Interviewer: The target is the PH domain of the anillin-related medial ring protein mid1 from Schizosaccharomyces pombe: LYNEGYLYRLEDSSIRRRFVVLRSKQLNFYAEKGGQYLDTFQLSKTVVSIPMVNFSEAVSNLGLVAGILATSVDRRHVQLFADSKKVCQKWLQVMNSRSF

The starting nanobody, numbered sequentially along its chain, is: EVQLLESGGGEVQPGGSLRLSCAASGFTFSDYVMSWYRQAPGKQREWVSVIWVDGHPIYAESVKGRFTISRDNAKNTLYLQMSSLRAEDTAVYYCAKLQVGRDGYPLGGDPYWGQGTLVTVKP

Designer: Every structure and binding effect here is computed rather than measured.

Interviewer: If p.His56Tyr + p.Ile58Asp goes into the binder, is the complex more or less stable?

Designer: Far less stable, the prediction says. In the parent's CDR2, His56 hydrogen-bonds to target Tyr8, Arg17 and Asp83, while Ile58 rests against target Gly63 and Asp83. The variant has no reliable binding pose. Tyrosine may disrupt that network, and aspartate may repel Asp83.

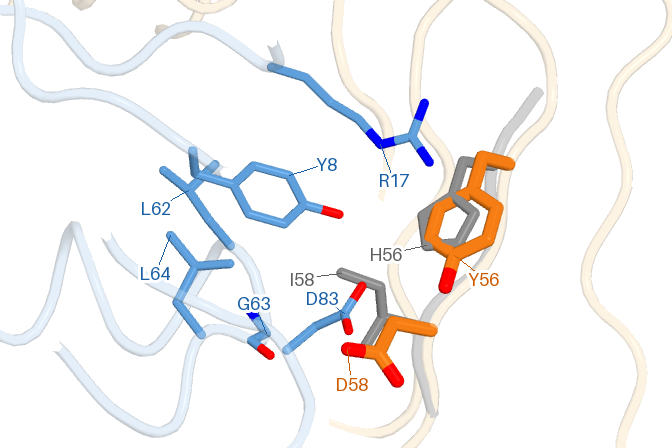
Close-up of p.His56Tyr + p.Ile58Asp laid onto the parent's pose, with old side chains gray, new ones orange and target residues, including Tyr8, Arg17 and Asp83, blue. These views use one predicted model apiece and draw its polar contacts as dashes; a bond that most other predictions lack is treated as absent in the text.

Interviewer: Is p.Asp103Asn affinity-enhancing, affinity-reducing or neutral?

Designer: Neutral in the prediction, so the parent stays. Asp103 in CDR3 has no steady target contact, and asparagine only grazes target Arg16. Binder Trp52 loses its hydrogen bond to the target's Leu62 backbone, at no apparent net cost.

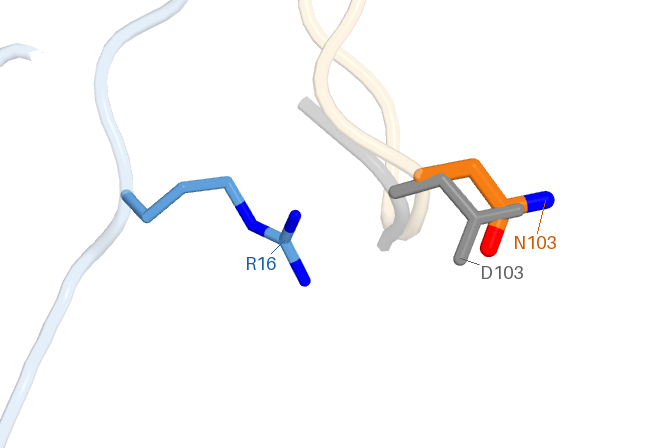
The p.Asp103Asn mutation beside target Arg16.

Interviewer: How does p.Ile58Met rank against the parent?

Designer: Far below it in predicted binding. Isoleucine sits against target Gly63 and Asp83, but with methionine no convincing complex emerges. Both are hydrophobic, so side-chain shape probably matters here.

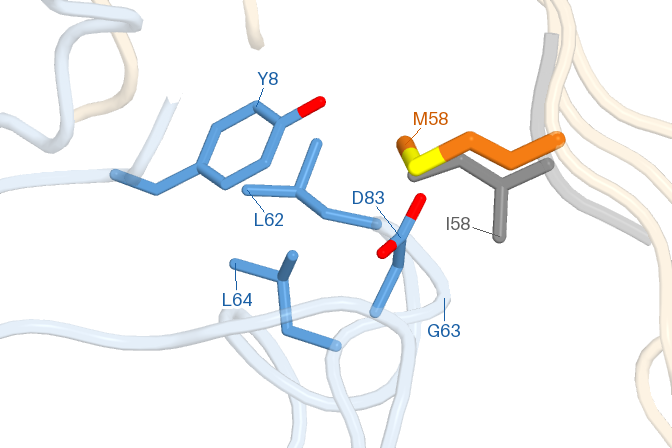
The p.Ile58Met mutation with target Tyr8, Gly63 and Asp83.

Interviewer: Would p.Val53Thr + p.Asp103Asn make the complex more or less stable?

Designer: More stable as modelled, and this design becomes the parent. Neither position holds a steady target contact before or after, and binder His56 loses its hydrogen bond to target Tyr8, so contacts don't explain the gain. Since p.Asp103Asn alone is neutral, Thr53 in CDR2 probably contributes, alone or together with it.

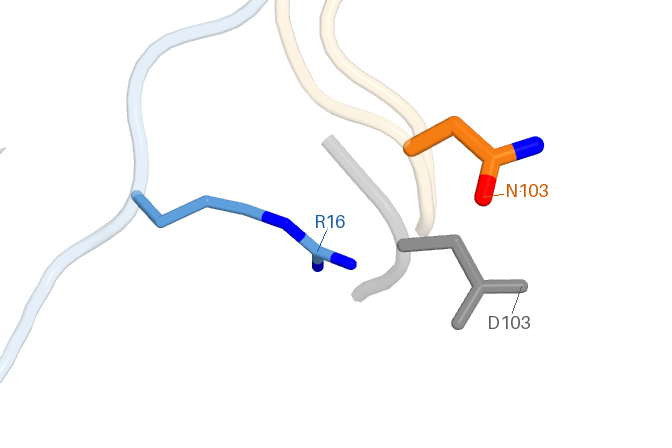
The p.Asp103Asn mutation of this pair, with target Arg16.

Interviewer: How would you classify p.Ile58Gln + p.Leu107Val?

Designer: As strongly reducing predicted affinity. The parent's Ile58 lies against target Gly63 and Asp83, while Leu107 in CDR3 just brushes target Ser13. The variant cannot be placed reliably. Glutamine may fit poorly, like the similarly long methionine, but the mutations aren't separated.

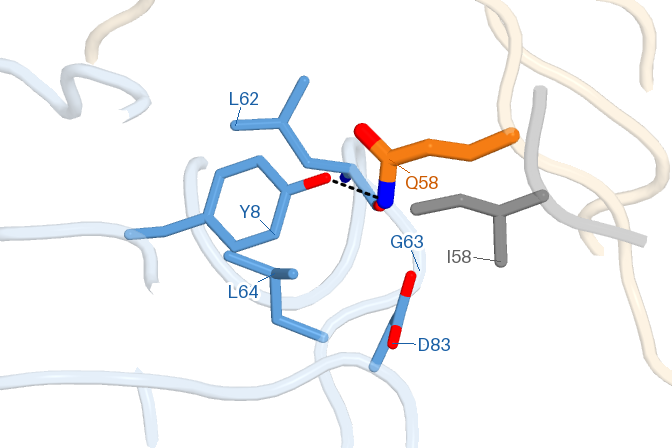
The p.Ile58Gln mutation near target Tyr8, Gly63 and Asp83.

Interviewer: Where does p.Asp54Glu + p.His56Glu rank?

Designer: Far below the parent in computed binding. Binder Asp54 forms a salt bridge with target Arg17, and His56 hydrogen-bonds to target Arg17 and Asp83. With the glutamates, no dependable pose appears. Extra length at 54 could misalign the salt bridge, and negative charge at 56 could repel Asp83.

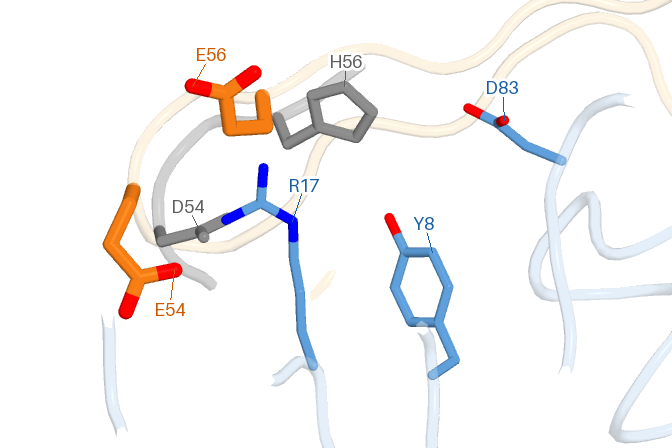
The p.Asp54Glu + p.His56Glu mutations with target Tyr8, Arg17 and Asp83.

Interviewer: What happens to the complex's stability with p.Ile58His?

Designer: It is predicted to fall sharply. Isoleucine's packing against target Gly63 and Asp83 gives way to an uncertain placement. A rigid ring may be hard to accommodate so near the target's backbone.

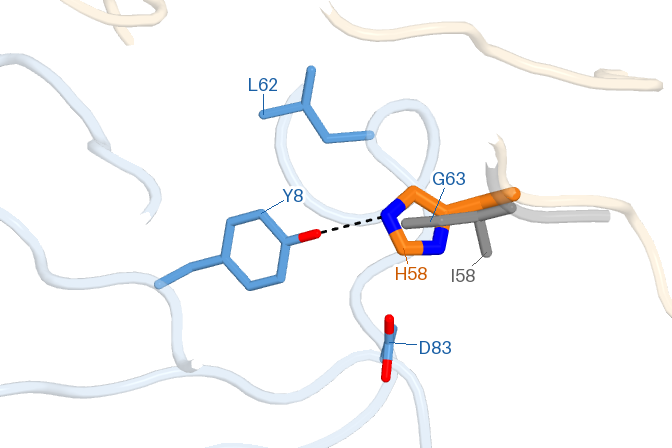
The p.Ile58His mutation among target Tyr8, Leu62, Gly63 and Asp83.

Interviewer: Does p.Leu98Ser enhance affinity, reduce it or leave it alone?

Designer: It enhances predicted affinity and is carried forward. Leu98 in CDR3 leans on target Asn61, whereas serine makes no lasting contact. Binder Trp47 gains packing against target Asn61 and Leu62, and binder Val50 against Leu62. Meanwhile, binder Tyr37, Trp52 and His56 lose hydrogen bonds to the target's Asn61, Leu62 backbone and Arg17, respectively. The smaller side chain perhaps lets the surfaces settle closer.

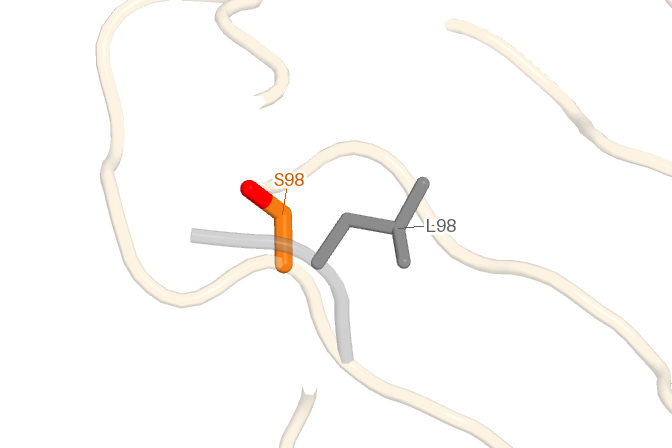
The p.Leu98Ser mutation, with the old binder laid onto the new pose and no target residue near enough to draw.

Interviewer: How does p.Gly101His + p.Tyr105Leu compare with that parent?

Designer: It ranks below it in modelled binding. Both CDR3 positions keep their backbone hydrogen bonds, 101 to target Arg16 and 105 to target Ile15, and Leu105 still touches target Leu62. However, binder Val50 and Trp52 lose their packing against Leu62, suggesting that the hydrophobic cluster around it loosens.

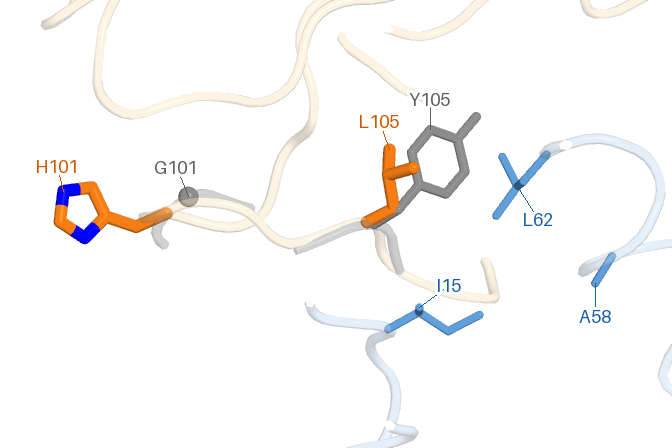
The p.Gly101His + p.Tyr105Leu mutations with target Ile15, Ala58 and Leu62.

Interviewer: Is the complex more or less stable with p.Ile58Trp + p.Tyr105Asn?

Designer: Much less stable by prediction, with no trustworthy pose. The parent's Ile58 contacts target Tyr8, Gly63 and Asp83, and its Tyr105 covers target Leu62. Tryptophan may crowd the first site, while asparagine removes an aromatic surface from the second.

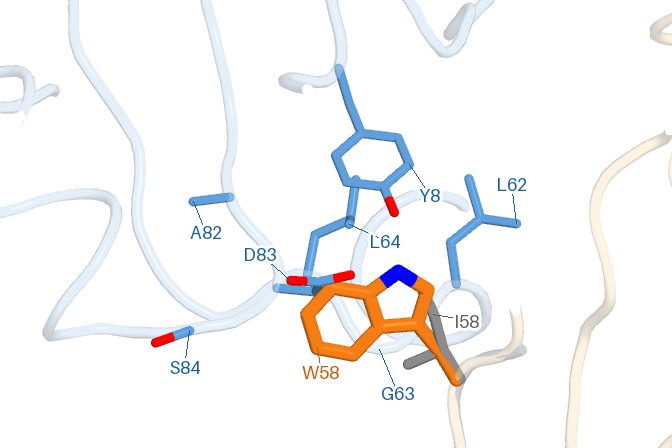
The p.Ile58Trp mutation laid onto the parent's pose, near target Tyr8, Gly63 and Asp83.

Interviewer: Which affinity class does p.Val50Trp fall into?

Designer: It is expected to be strongly affinity-reducing. Val50 in CDR2 nestles against target Leu62, and the variant finds no clear binding arrangement. There is probably too little room for an indole ring.

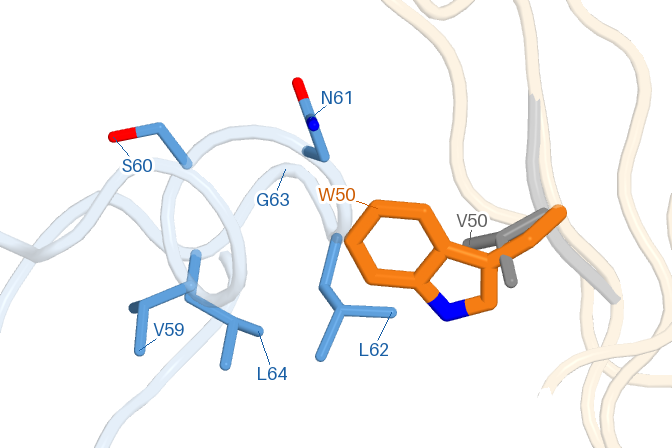
The p.Val50Trp mutation laid onto the parent's pose, beside target Asn61, Leu62 and Gly63.

Interviewer: Where would you place p.Ile58Asn + p.Tyr105Phe?

Designer: Above the parent in predicted binding, so it takes over. Asn58 keeps isoleucine's contacts with target Gly63 and Asp83, adds packing against target Leu62, and hydrogen-bonds to the target's Tyr8 and Leu62 backbone. Phe105 retains tyrosine's backbone pairing with target Ile15 and its Leu62 contact. A compact amide seems to suit these polar partners, though either mutation could supply the gain.

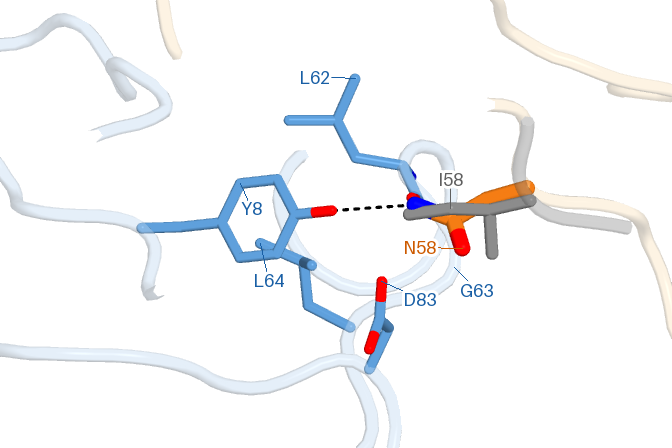
The p.Ile58Asn mutation with target Tyr8, Leu62, Gly63 and Asp83.

Interviewer: Would p.Asn58Leu + p.Leu107Val raise or lower the complex's stability?

Designer: Lower it greatly, as computed. Leu58 touches target Tyr8 and Asp83 but cannot make asparagine's hydrogen bonds. Val107 keeps the backbone bond to target Ser13 and contact with Ile15, but no longer reaches target Leu10 and Ala58. Binder His56 also switches its hydrogen bond from target Asp83 to Arg17. Both mutations plausibly cost something.

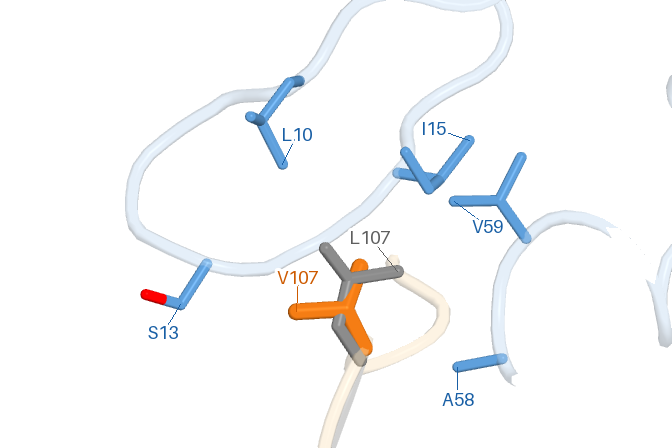
The p.Leu107Val mutation with target Leu10, Ser13, Ile15 and Ala58.

Interviewer: How do you classify p.Pro106Thr?

Designer: Neutral for predicted affinity, and it isn't kept. Pro106 in CDR3 skims target Ser13 and Ser14. Threonine hydrogen-bonds to Ser14, but binder Leu107 loses contact with target Leu10, so the effects may cancel.

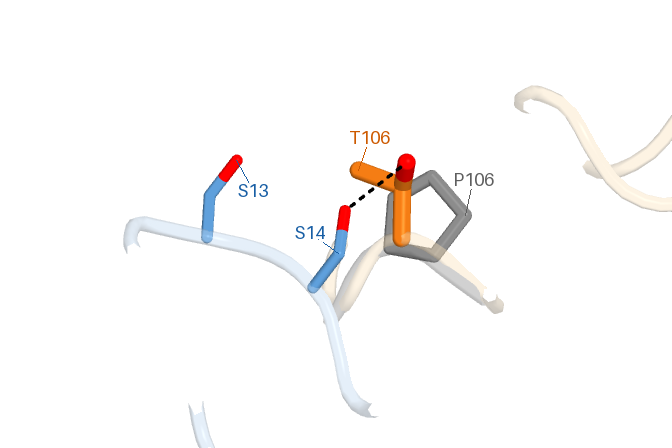
The p.Pro106Thr mutation beside target Ser13 and Ser14.

Interviewer: Does p.Asn103Gly rank above, below or level with the parent?

Designer: Level in modelled binding, so the parent stands. Either residue only brushes target Ile15, Arg16 and Arg17, suggesting this side chain contributes little. Binder Asn58 loses packing against target Gly63, and binder Leu107 against target Ala58, without an evident penalty.

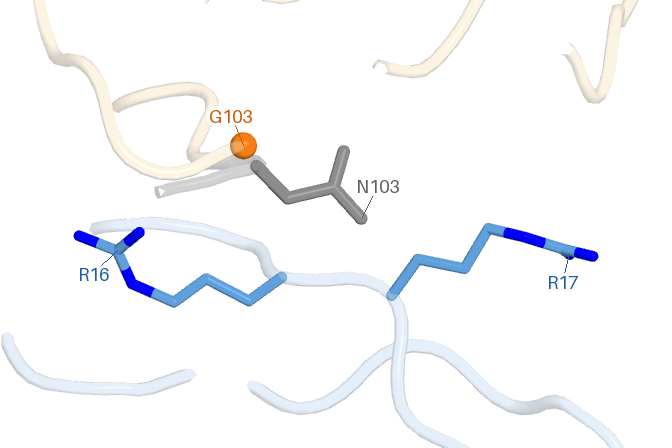
The p.Asn103Gly mutation near target Arg16 and Arg17.

Interviewer: With p.Trp52Val + p.Asn103Tyr, is the complex more or less stable?

Designer: Far less stable in the prediction, and no credible pose remains. Trp52 in CDR2 spans target Tyr8, Arg17 and Leu62, which valine is probably too small to do. Binder Asn103 makes only glancing contact, so I suspect the lost tryptophan, although a bulky Tyr103 could also interfere.

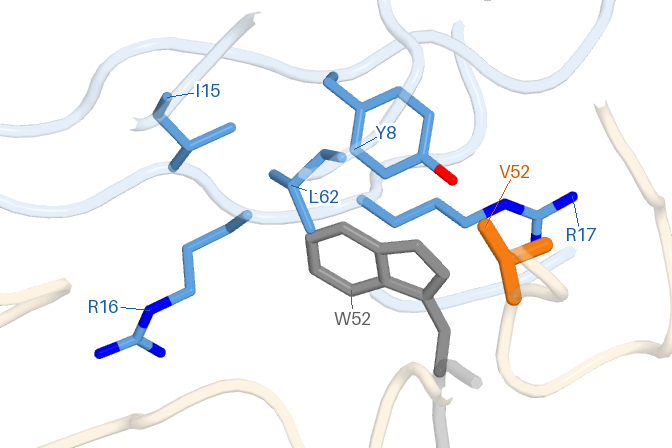
The p.Trp52Val mutation with target Tyr8, Arg17 and Leu62.

Interviewer: Which design is best overall?

Designer: The one carrying p.Val53Thr + p.Ile58Asn + p.Leu98Ser + p.Asp103Asn + p.Tyr105Phe. Its predicted binding is far better than the starting design's, and its interface is modelled with confidence. Its sequence is: EVQLLESGGGEVQPGGSLRLSCAASGFTFSDYVMSWYRQAPGKQREWVSVIWTDGHPNYAESVKGRFTISRDNAKNTLYLQMSSLRAEDTAVYYCAKSQVGRNGFPLGGDPYWGQGTLVTVKP

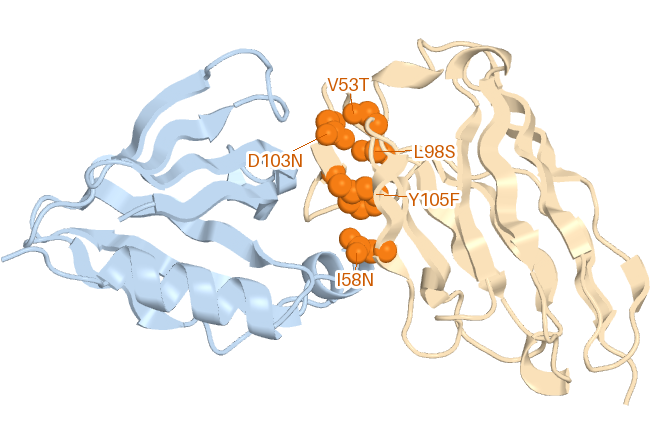
The whole final complex, with the target pale blue, the binder pale orange and side chains that differ from the start as orange spheres.

Interviewer: What does this target want from a binder?

Designer: The predictions favor a hydrophobic cluster around target Leu62, built from the binder's framework Trp47, a small Val50, and aromatic Trp52 and Phe105. Beside it, they favor well-fitted polar groups: binder Asp54 pairing with target Arg17, His56 bonding to target Tyr8 and Asp83, and Asn58 bonding to the target's Tyr8 and Leu62 backbone.

In CDR3, the favored design uses backbone hydrogen bonds to target Ser13, Ile15 and Arg16, with a leucine at 107 long enough to reach target Leu10 and Ala58. Binder Ser98, and probably Thr53, seem to help indirectly, while 103 tolerates aspartate, asparagine or glycine.

The predictions disfavor tryptophan at binder position 50 and long or ring-bearing side chains at 58. From paired mutations only, they also argue against aspartate or leucine at 58, replacing Asp54 or His56, shrinking Trp52 or Leu107, and removing the aromatic ring at 105.